Q: The target is a GIY-YIG nuclease family protein from Nevskiaceae: MPDSPAPAPWYVYMLECTGDLLYTGVTPDVAQRFEKHRSGRGAAFTRINPPLRVLAALACENRSAALKAEAALKKRRRPAKLAWVRENPWPT

The starting antibody Fv, numbered sequentially along each chain, is: VH: EVKLVESGGGLVKPGGSLKLSCAASGFTFSKYPMSWVRQTPEKRLEWVATIIDAENFNYSLDSVKGRFTFFRDNARNTLYLQMSSLRSEDTAMYFCSRYDDPINKAYWGQGTLVTVSS VL: DVLMTQTPLSLPVGLGDQASISCRSSQSLLDSSGNNQLEWYLQKPGQSPKLLIYKASNRASGVPDRFSGSGSGTDFTLKISRVEAEDLGVYYCFQDVRTRYTFGGGTKLEIK

A: Every structure and effect here comes from computer prediction, with nothing measured in a lab.

Q: What happens with heavy Ile52→Asp in CDR-H2, light Asn35→Gly in CDR-L1 and light Asp96→Phe in CDR-L3?

A: The calculation strongly disfavors this design and finds no reliable pose. Heavy Ile52 originally rests against target Pro79, Leu82 and Ala83, a nonpolar patch probably ill-suited to a charge. Light Asp96 pairs with target Arg77, while light Asn35 only grazes target Lys74. No single replacement can be blamed.

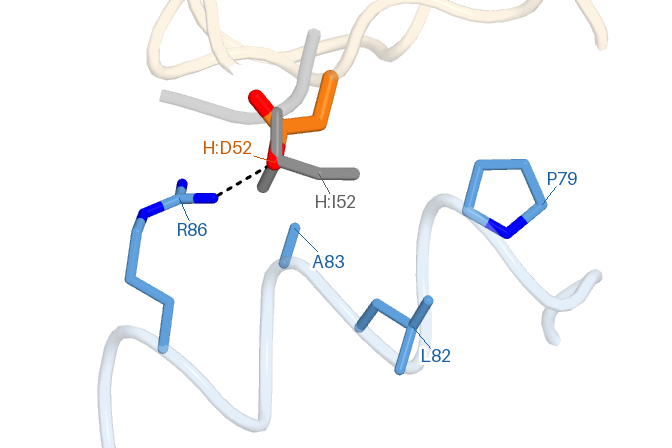
Heavy Ile52→Asp near target Pro79, Leu82 and Ala83, with the old side chain gray, the new orange and target residues blue. Only one of the repeated predictions is pictured each time, with dashes for its possible hydrogen bonds; a bond that most other predictions lack is treated as absent in the text.

Q: How about heavy Phe57→Ile in CDR-H2, with light Asn35→Asp and Val97→Tyr?

A: They are predicted to destabilize the complex. Heavy position 57 loses its packing on target Arg86, and light Asp35 finds no partner. Light Tyr97 reaches target Leu21 but gives up a backbone hydrogen bond to Arg78. Bonds to the backbone of target Gly19 and Leu22 also disappear.

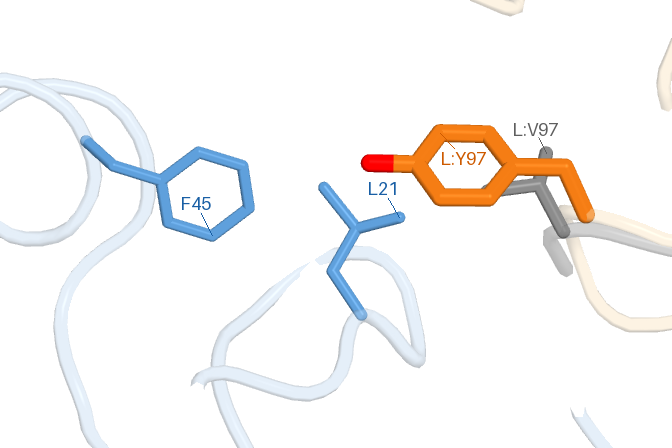
Light Val97→Tyr near target Leu21 and Phe45.

Q: And light Ser33→Glu with light Thr99→Val?

A: This pair is disfavored. Light Glu33 lies against target Lys74, as serine does, without forming a salt bridge, and light Val99 gains packing on target Arg78. However, heavy CDR-H3 residues 99 to 101 lose their hydrogen bonds to target Arg77, which may outweigh a new one from heavy Ile103.

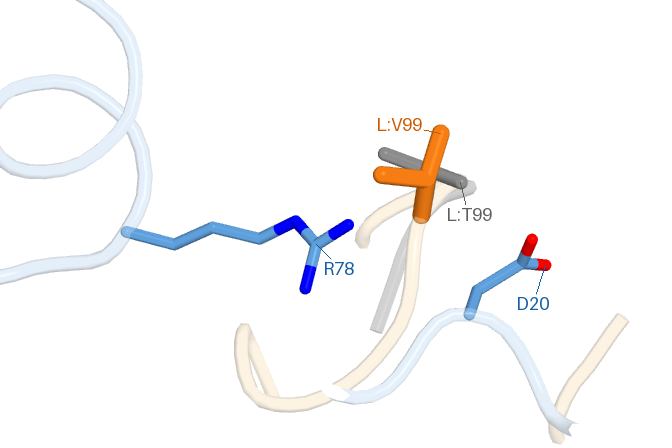
Light Thr99→Val near target Asp20 and Arg78.

Q: What do light Asp96→Trp and Tyr101→Trp do in CDR-L3?

A: A large destabilization is predicted, with no dependable pose. The salt bridge to target Arg77 is removed, and the tyrosine against target Arg78 and Pro79 becomes bulkier. Two tryptophans may overcrowd this region.

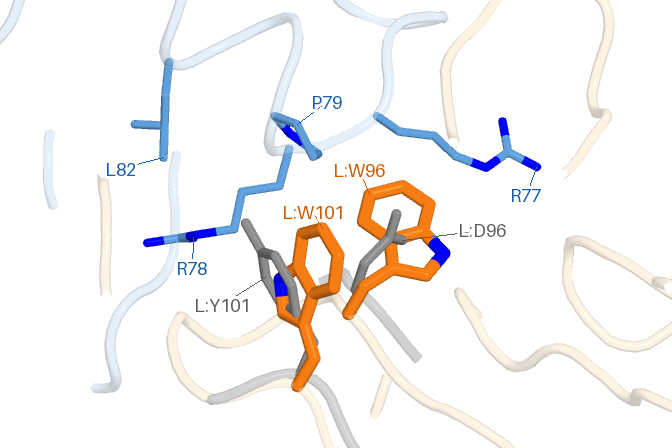
Light Asp96→Trp and Tyr101→Trp near target Arg77, Arg78 and Pro79.

Q: What about light Ser32→Asp in CDR-L1 with light Tyr101→Ser?

A: The calculation favors this design, which becomes the running best. Light Asp32 keeps serine's packing on target Tyr23 and Phe45, moves its hydrogen bond from the Leu22 backbone to that of Thr24, and adds salt bridges to Lys74 and Lys81. Light Ser101 loses the tyrosine's contacts. An acid between lysines plausibly explains the gain, though both replacements carry forward.

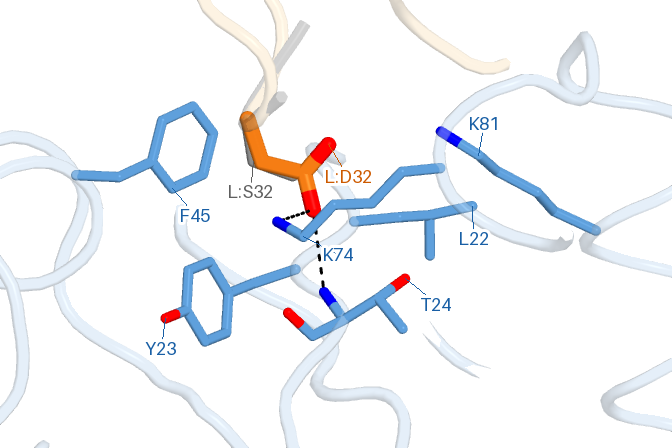
Light Ser32→Asp near target Thr24, Lys74 and Lys81.

Q: Suppose heavy Phe57→Tyr comes with light Asp32→Ser and Ser101→Glu?

A: That is predicted to destabilize the complex. Heavy Tyr57 still lies on target Arg86, and light position 101 stays out of contact. Light Ser32 returns to target Leu22 and forfeits the lysine salt bridges, the likeliest cost.

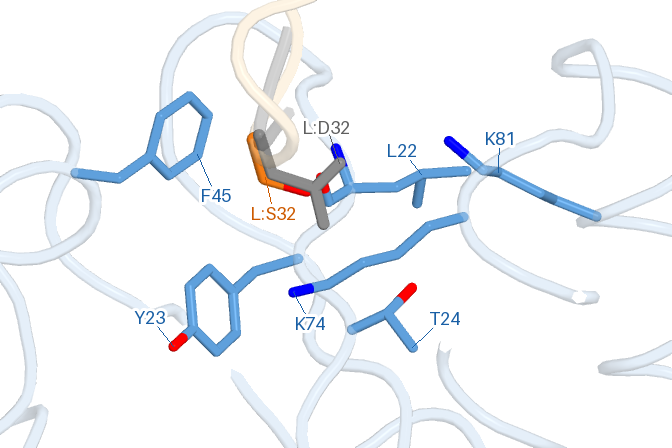
Light Asp32→Ser near target Leu22, Lys74 and Lys81.

Q: How does heavy Asp101→Lys fare alongside light Asp32→Leu and Ser33→Glu?

A: It is strongly disfavored. Heavy Lys101 loses a hydrogen bond to the target Arg77 backbone and brings positive charge beside Arg76, where repulsion is plausible. Light Leu32 trades its polar contacts for broader packing, including target Cys17 and Leu21. Light Glu33 takes over target Thr24 and Lys81, without rescuing the design.

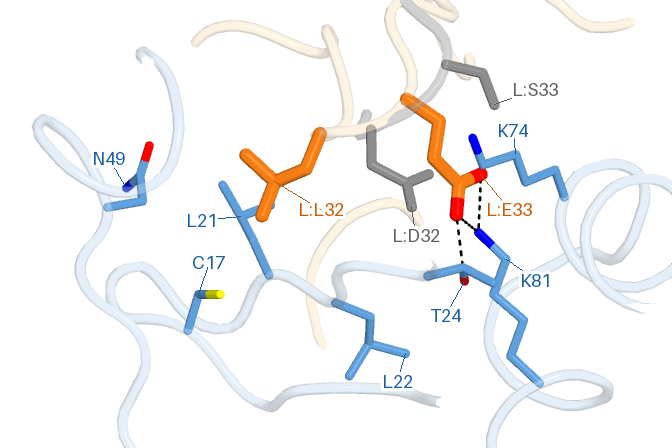
Light Asp32→Leu and Ser33→Glu near target Leu21, Thr24 and Lys81.

Q: Next, heavy Asp53→Ser with light Leu30→Ile and Asp96→Arg?

A: The complex is predicted to be much less stable. Heavy Ser53 drops the salt bridge to target Arg86, and light Arg96 replaces attraction to target Arg77 with a like charge. Both probably hurt on this basic surface. Light position 30 only brushes target Phe45 either way.

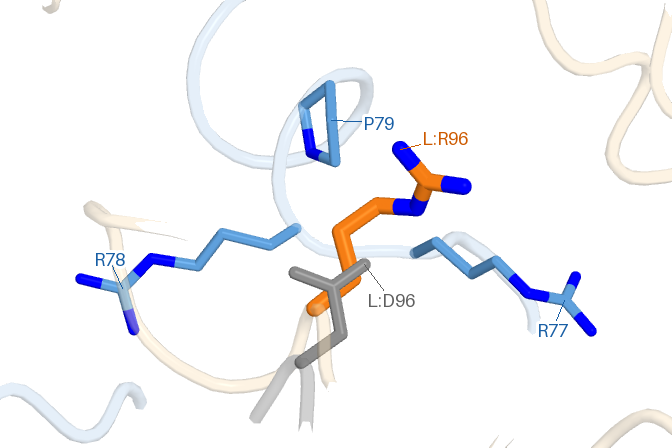
Light Asp96→Arg near target Arg77, Arg78 and Pro79.

Q: What of light Asp96→Glu, Arg98→Leu and Thr99→Glu?

A: These are heavily disfavored, and the pose becomes uncertain. In the running best, these CDR-L3 positions engage target Arg77, Gly19 and Leu21, and Asp20 and Arg78, respectively. Light Glu99 might repel target Asp20, but that is conjecture.

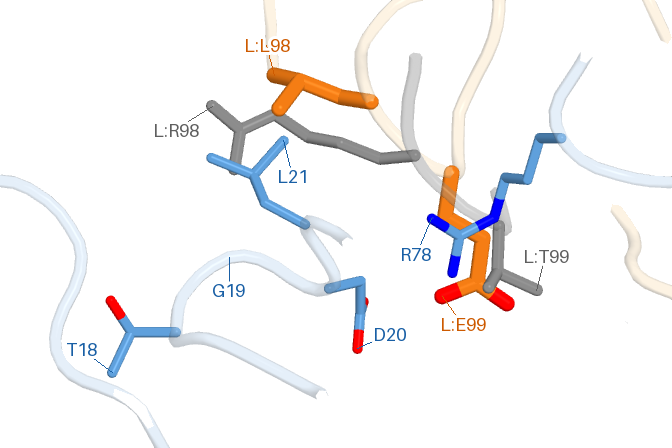
Light Arg98→Leu and Thr99→Glu near target Gly19, Asp20, Leu21 and Arg78.

Q: And heavy Glu55→Phe and Tyr99→His with light Arg98→Ser?

A: Destabilization is predicted. Heavy Phe55 loses a salt bridge to target Arg86. Heavy His99 still touches target Arg77, but without tyrosine's hydrogen bond or Pro79 contact. Light Ser98 leaves target Gly19 and Leu21 for Asp20. The losses may add up.

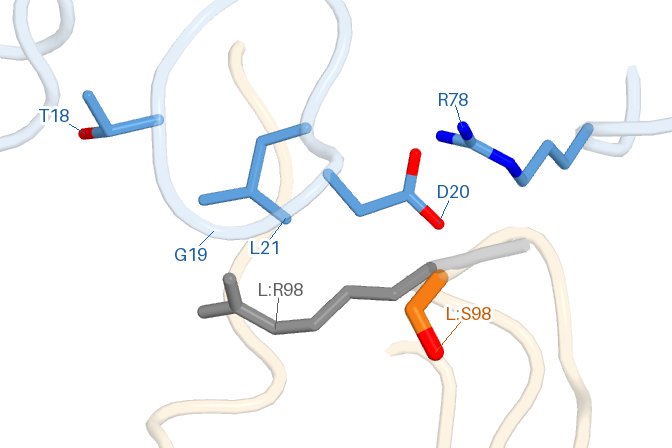
Light Arg98→Ser near target Gly19, Asp20 and Leu21.

Q: What follows from heavy Tyr99→Lys and Asp101→Trp with light Gln27→Ser?

A: The calculation is essentially indifferent, so the running best stands. Heavy Lys99 scarcely reaches target Arg77, heavy Trp101 exchanges its Arg77 contacts for packing on Ala80 while staying on Arg76, and light Ser27 loses a glancing touch on target Gly19. Light Asp32 also loses its salt bridges. The contacts don't explain this tolerance.

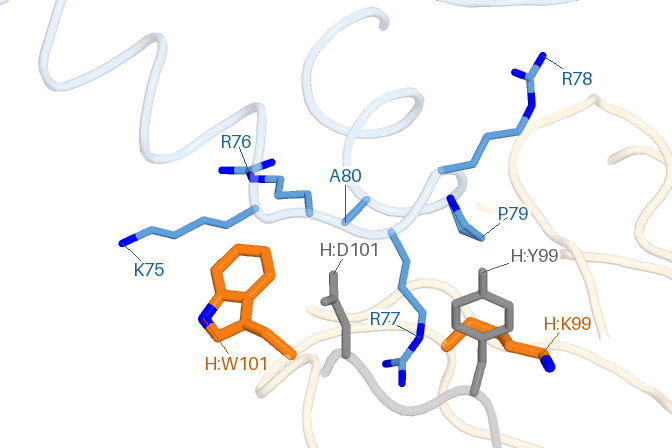
Heavy Tyr99→Lys and Asp101→Trp near target Arg76, Arg77 and Ala80.

Q: How about light Asp96→Phe with light Arg98→Phe?

A: Predicted stability hardly moves, and neither is kept. Light Phe96 lies against target Arg77 in place of the salt bridge. Light Phe98 loses the bond to target Gly19 but covers Asp20 and Leu21. Aromatic packing may compensate, so an acid at light 96 is not indispensable in this setting.

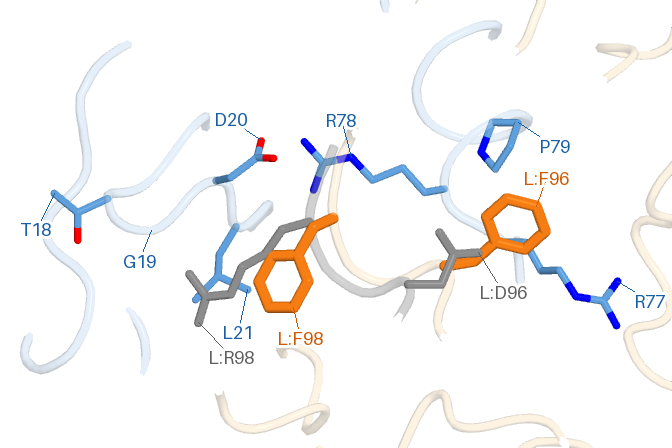
Light Asp96→Phe and Arg98→Phe near target Asp20, Leu21 and Arg77.

Q: What about heavy Pro33→Lys in CDR-H1, heavy Phe57→Asn and light Leu30→Phe?

A: They are predicted to destabilize the complex greatly, leaving no trustworthy pose. Heavy Pro33 normally sits on target Pro79 and heavy Phe57 on Arg86, while light Leu30 skims target Phe45. A long, charged lysine may fit poorly against Pro79, though its effect isn't isolated.

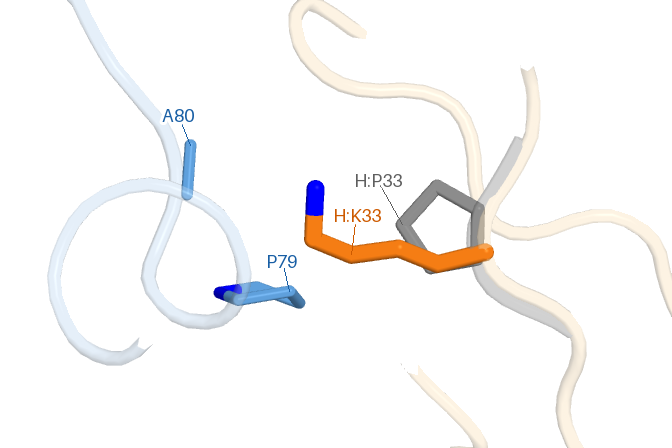
Heavy Pro33→Lys, overlaid on the earlier design's pose, near target Pro79 and Ala80.

Q: And heavy Asn58→Ser with light Asp32→Glu?

A: This design is neither favored nor disfavored, and the running best stays. Heavy position 58 makes no lasting contact either way. The longer light Glu32 adds a hydrogen bond to the target Thr24 side chain and keeps the Lys81 salt bridge, but only packs against Lys74. Heavy Glu55 loses its pairing with target Arg86.

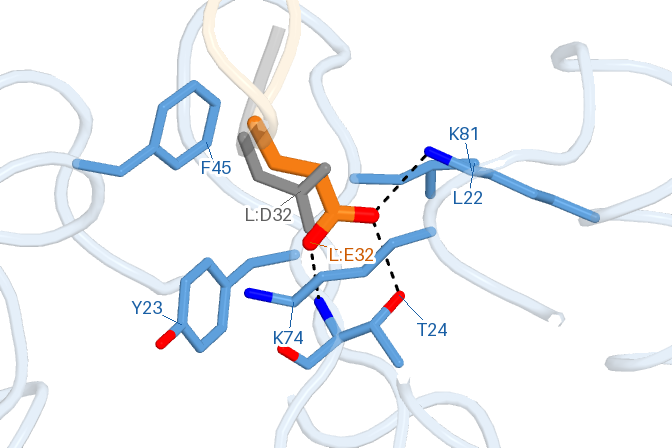
Light Asp32→Glu near target Thr24, Lys74 and Lys81.

Q: What happens with heavy Tyr99→Asn, light Asp32→Leu and light Thr99→Ser?

A: The calculation disfavors them. Heavy Asn99 keeps target Pro79 but leaves Arg77. Light Ser99 hydrogen-bonds to target Asp20 instead of Arg78. Light Leu32 again gains nonpolar packing, which may be a poor exchange for pairing with the target lysines.

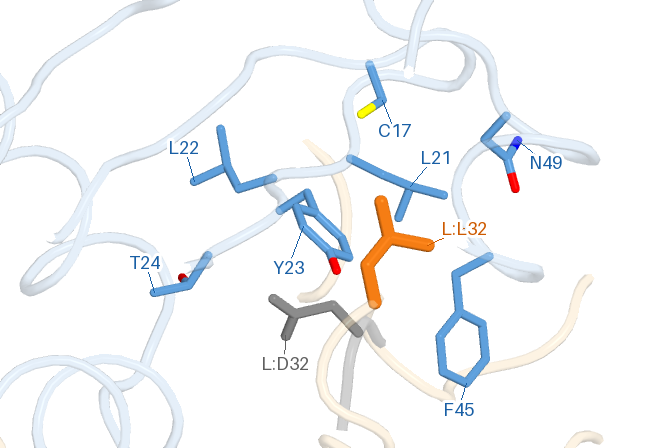
Light Asp32→Leu near target Cys17, Leu21, Tyr23 and Phe45.

Q: How do heavy Thr50→Leu and Tyr59→Leu fare in CDR-H2?

A: They are predicted to destabilize the complex. Heavy Leu50 still contacts target Pro79, but heavy Ile52 no longer does, and heavy Leu59 largely loses tyrosine's contact with target Leu82. Shape seems to matter here, beyond being nonpolar.

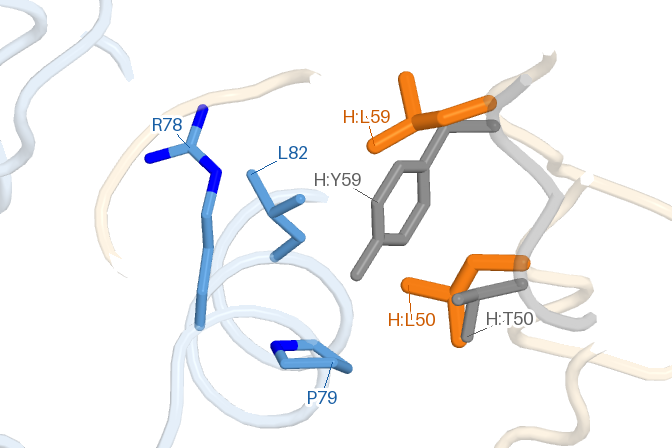
Heavy Thr50→Leu and Tyr59→Leu near target Pro79 and Leu82.

Q: And heavy Tyr99→Trp with light Asp32→Glu and Thr99→Ser?

A: This design is favored and becomes the running best. Heavy Trp99 lies against target Arg77, giving up tyrosine's hydrogen bond and Pro79 contact. Light Glu32 again engages target Thr24 and Lys81, and light Ser99 stays on target Asp20 while bonding to Arg78 through its backbone. A broad ring suits arginine, and Glu32 brought no gain in its earlier pairing, so tryptophan is a plausible but unproven contributor.

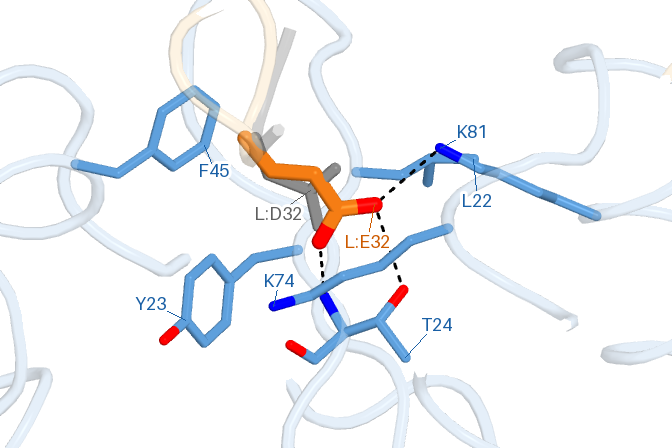
Light Asp32→Glu near target Tyr23, Thr24, Lys74 and Lys81.

Q: Which design is best overall?

A: That last one, which is strongly favored over the start and has a confidently predicted interface. It carries heavy Tyr99→Trp and light Ser32→Glu, Thr99→Ser and Tyr101→Ser.

Its sequence is: VH: EVKLVESGGGLVKPGGSLKLSCAASGFTFSKYPMSWVRQTPEKRLEWVATIIDAENFNYSLDSVKGRFTFFRDNARNTLYLQMSSLRSEDTAMYFCSRWDDPINKAYWGQGTLVTVSS VL: DVLMTQTPLSLPVGLGDQASISCRSSQSLLDESGNNQLEWYLQKPGQSPKLLIYKASNRASGVPDRFSGSGSGTDFTLKISRVEAEDLGVYYCFQDVRSRSTFGGGTKLEIK

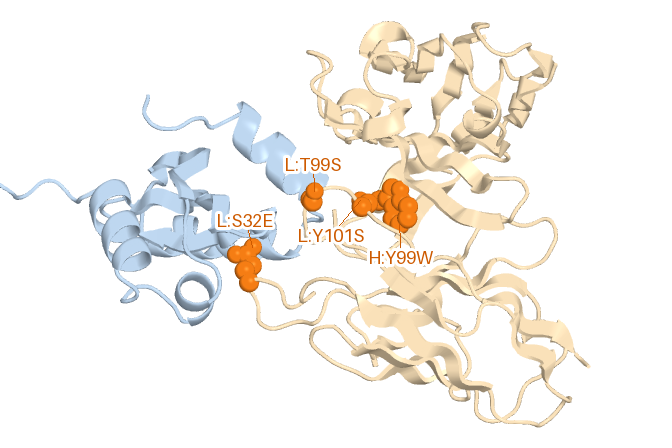
The final complex, target pale blue and binder pale orange, with side chains that differ from the start as orange spheres.

Q: What does this target want from a binder?

A: The predictions favor acids facing its basic residues: aspartate or glutamate at light 32 by target Lys74 and Lys81, light Glu39 and Asp96 at target Arg77, and heavy Asp53 and Glu55 at target Arg86. The best design also sets aromatic rings against arginines, heavy Trp99 on target Arg77 and heavy Phe57 on Arg86. Heavy Pro33, Thr50, Ile52 and Tyr59 cover the nonpolar patch of target Pro79, Leu82 and Ala83, while light Arg98 and Ser99 hold the edge around target Gly19 and Asp20.

Designs are disfavored when they put positive charge at light 96 or heavy 101, remove the acid at light 32, strip contacts from target Arg86, or charge or reshape the cover over Pro79. Since replacements always come in groups, these preferences remain inferences.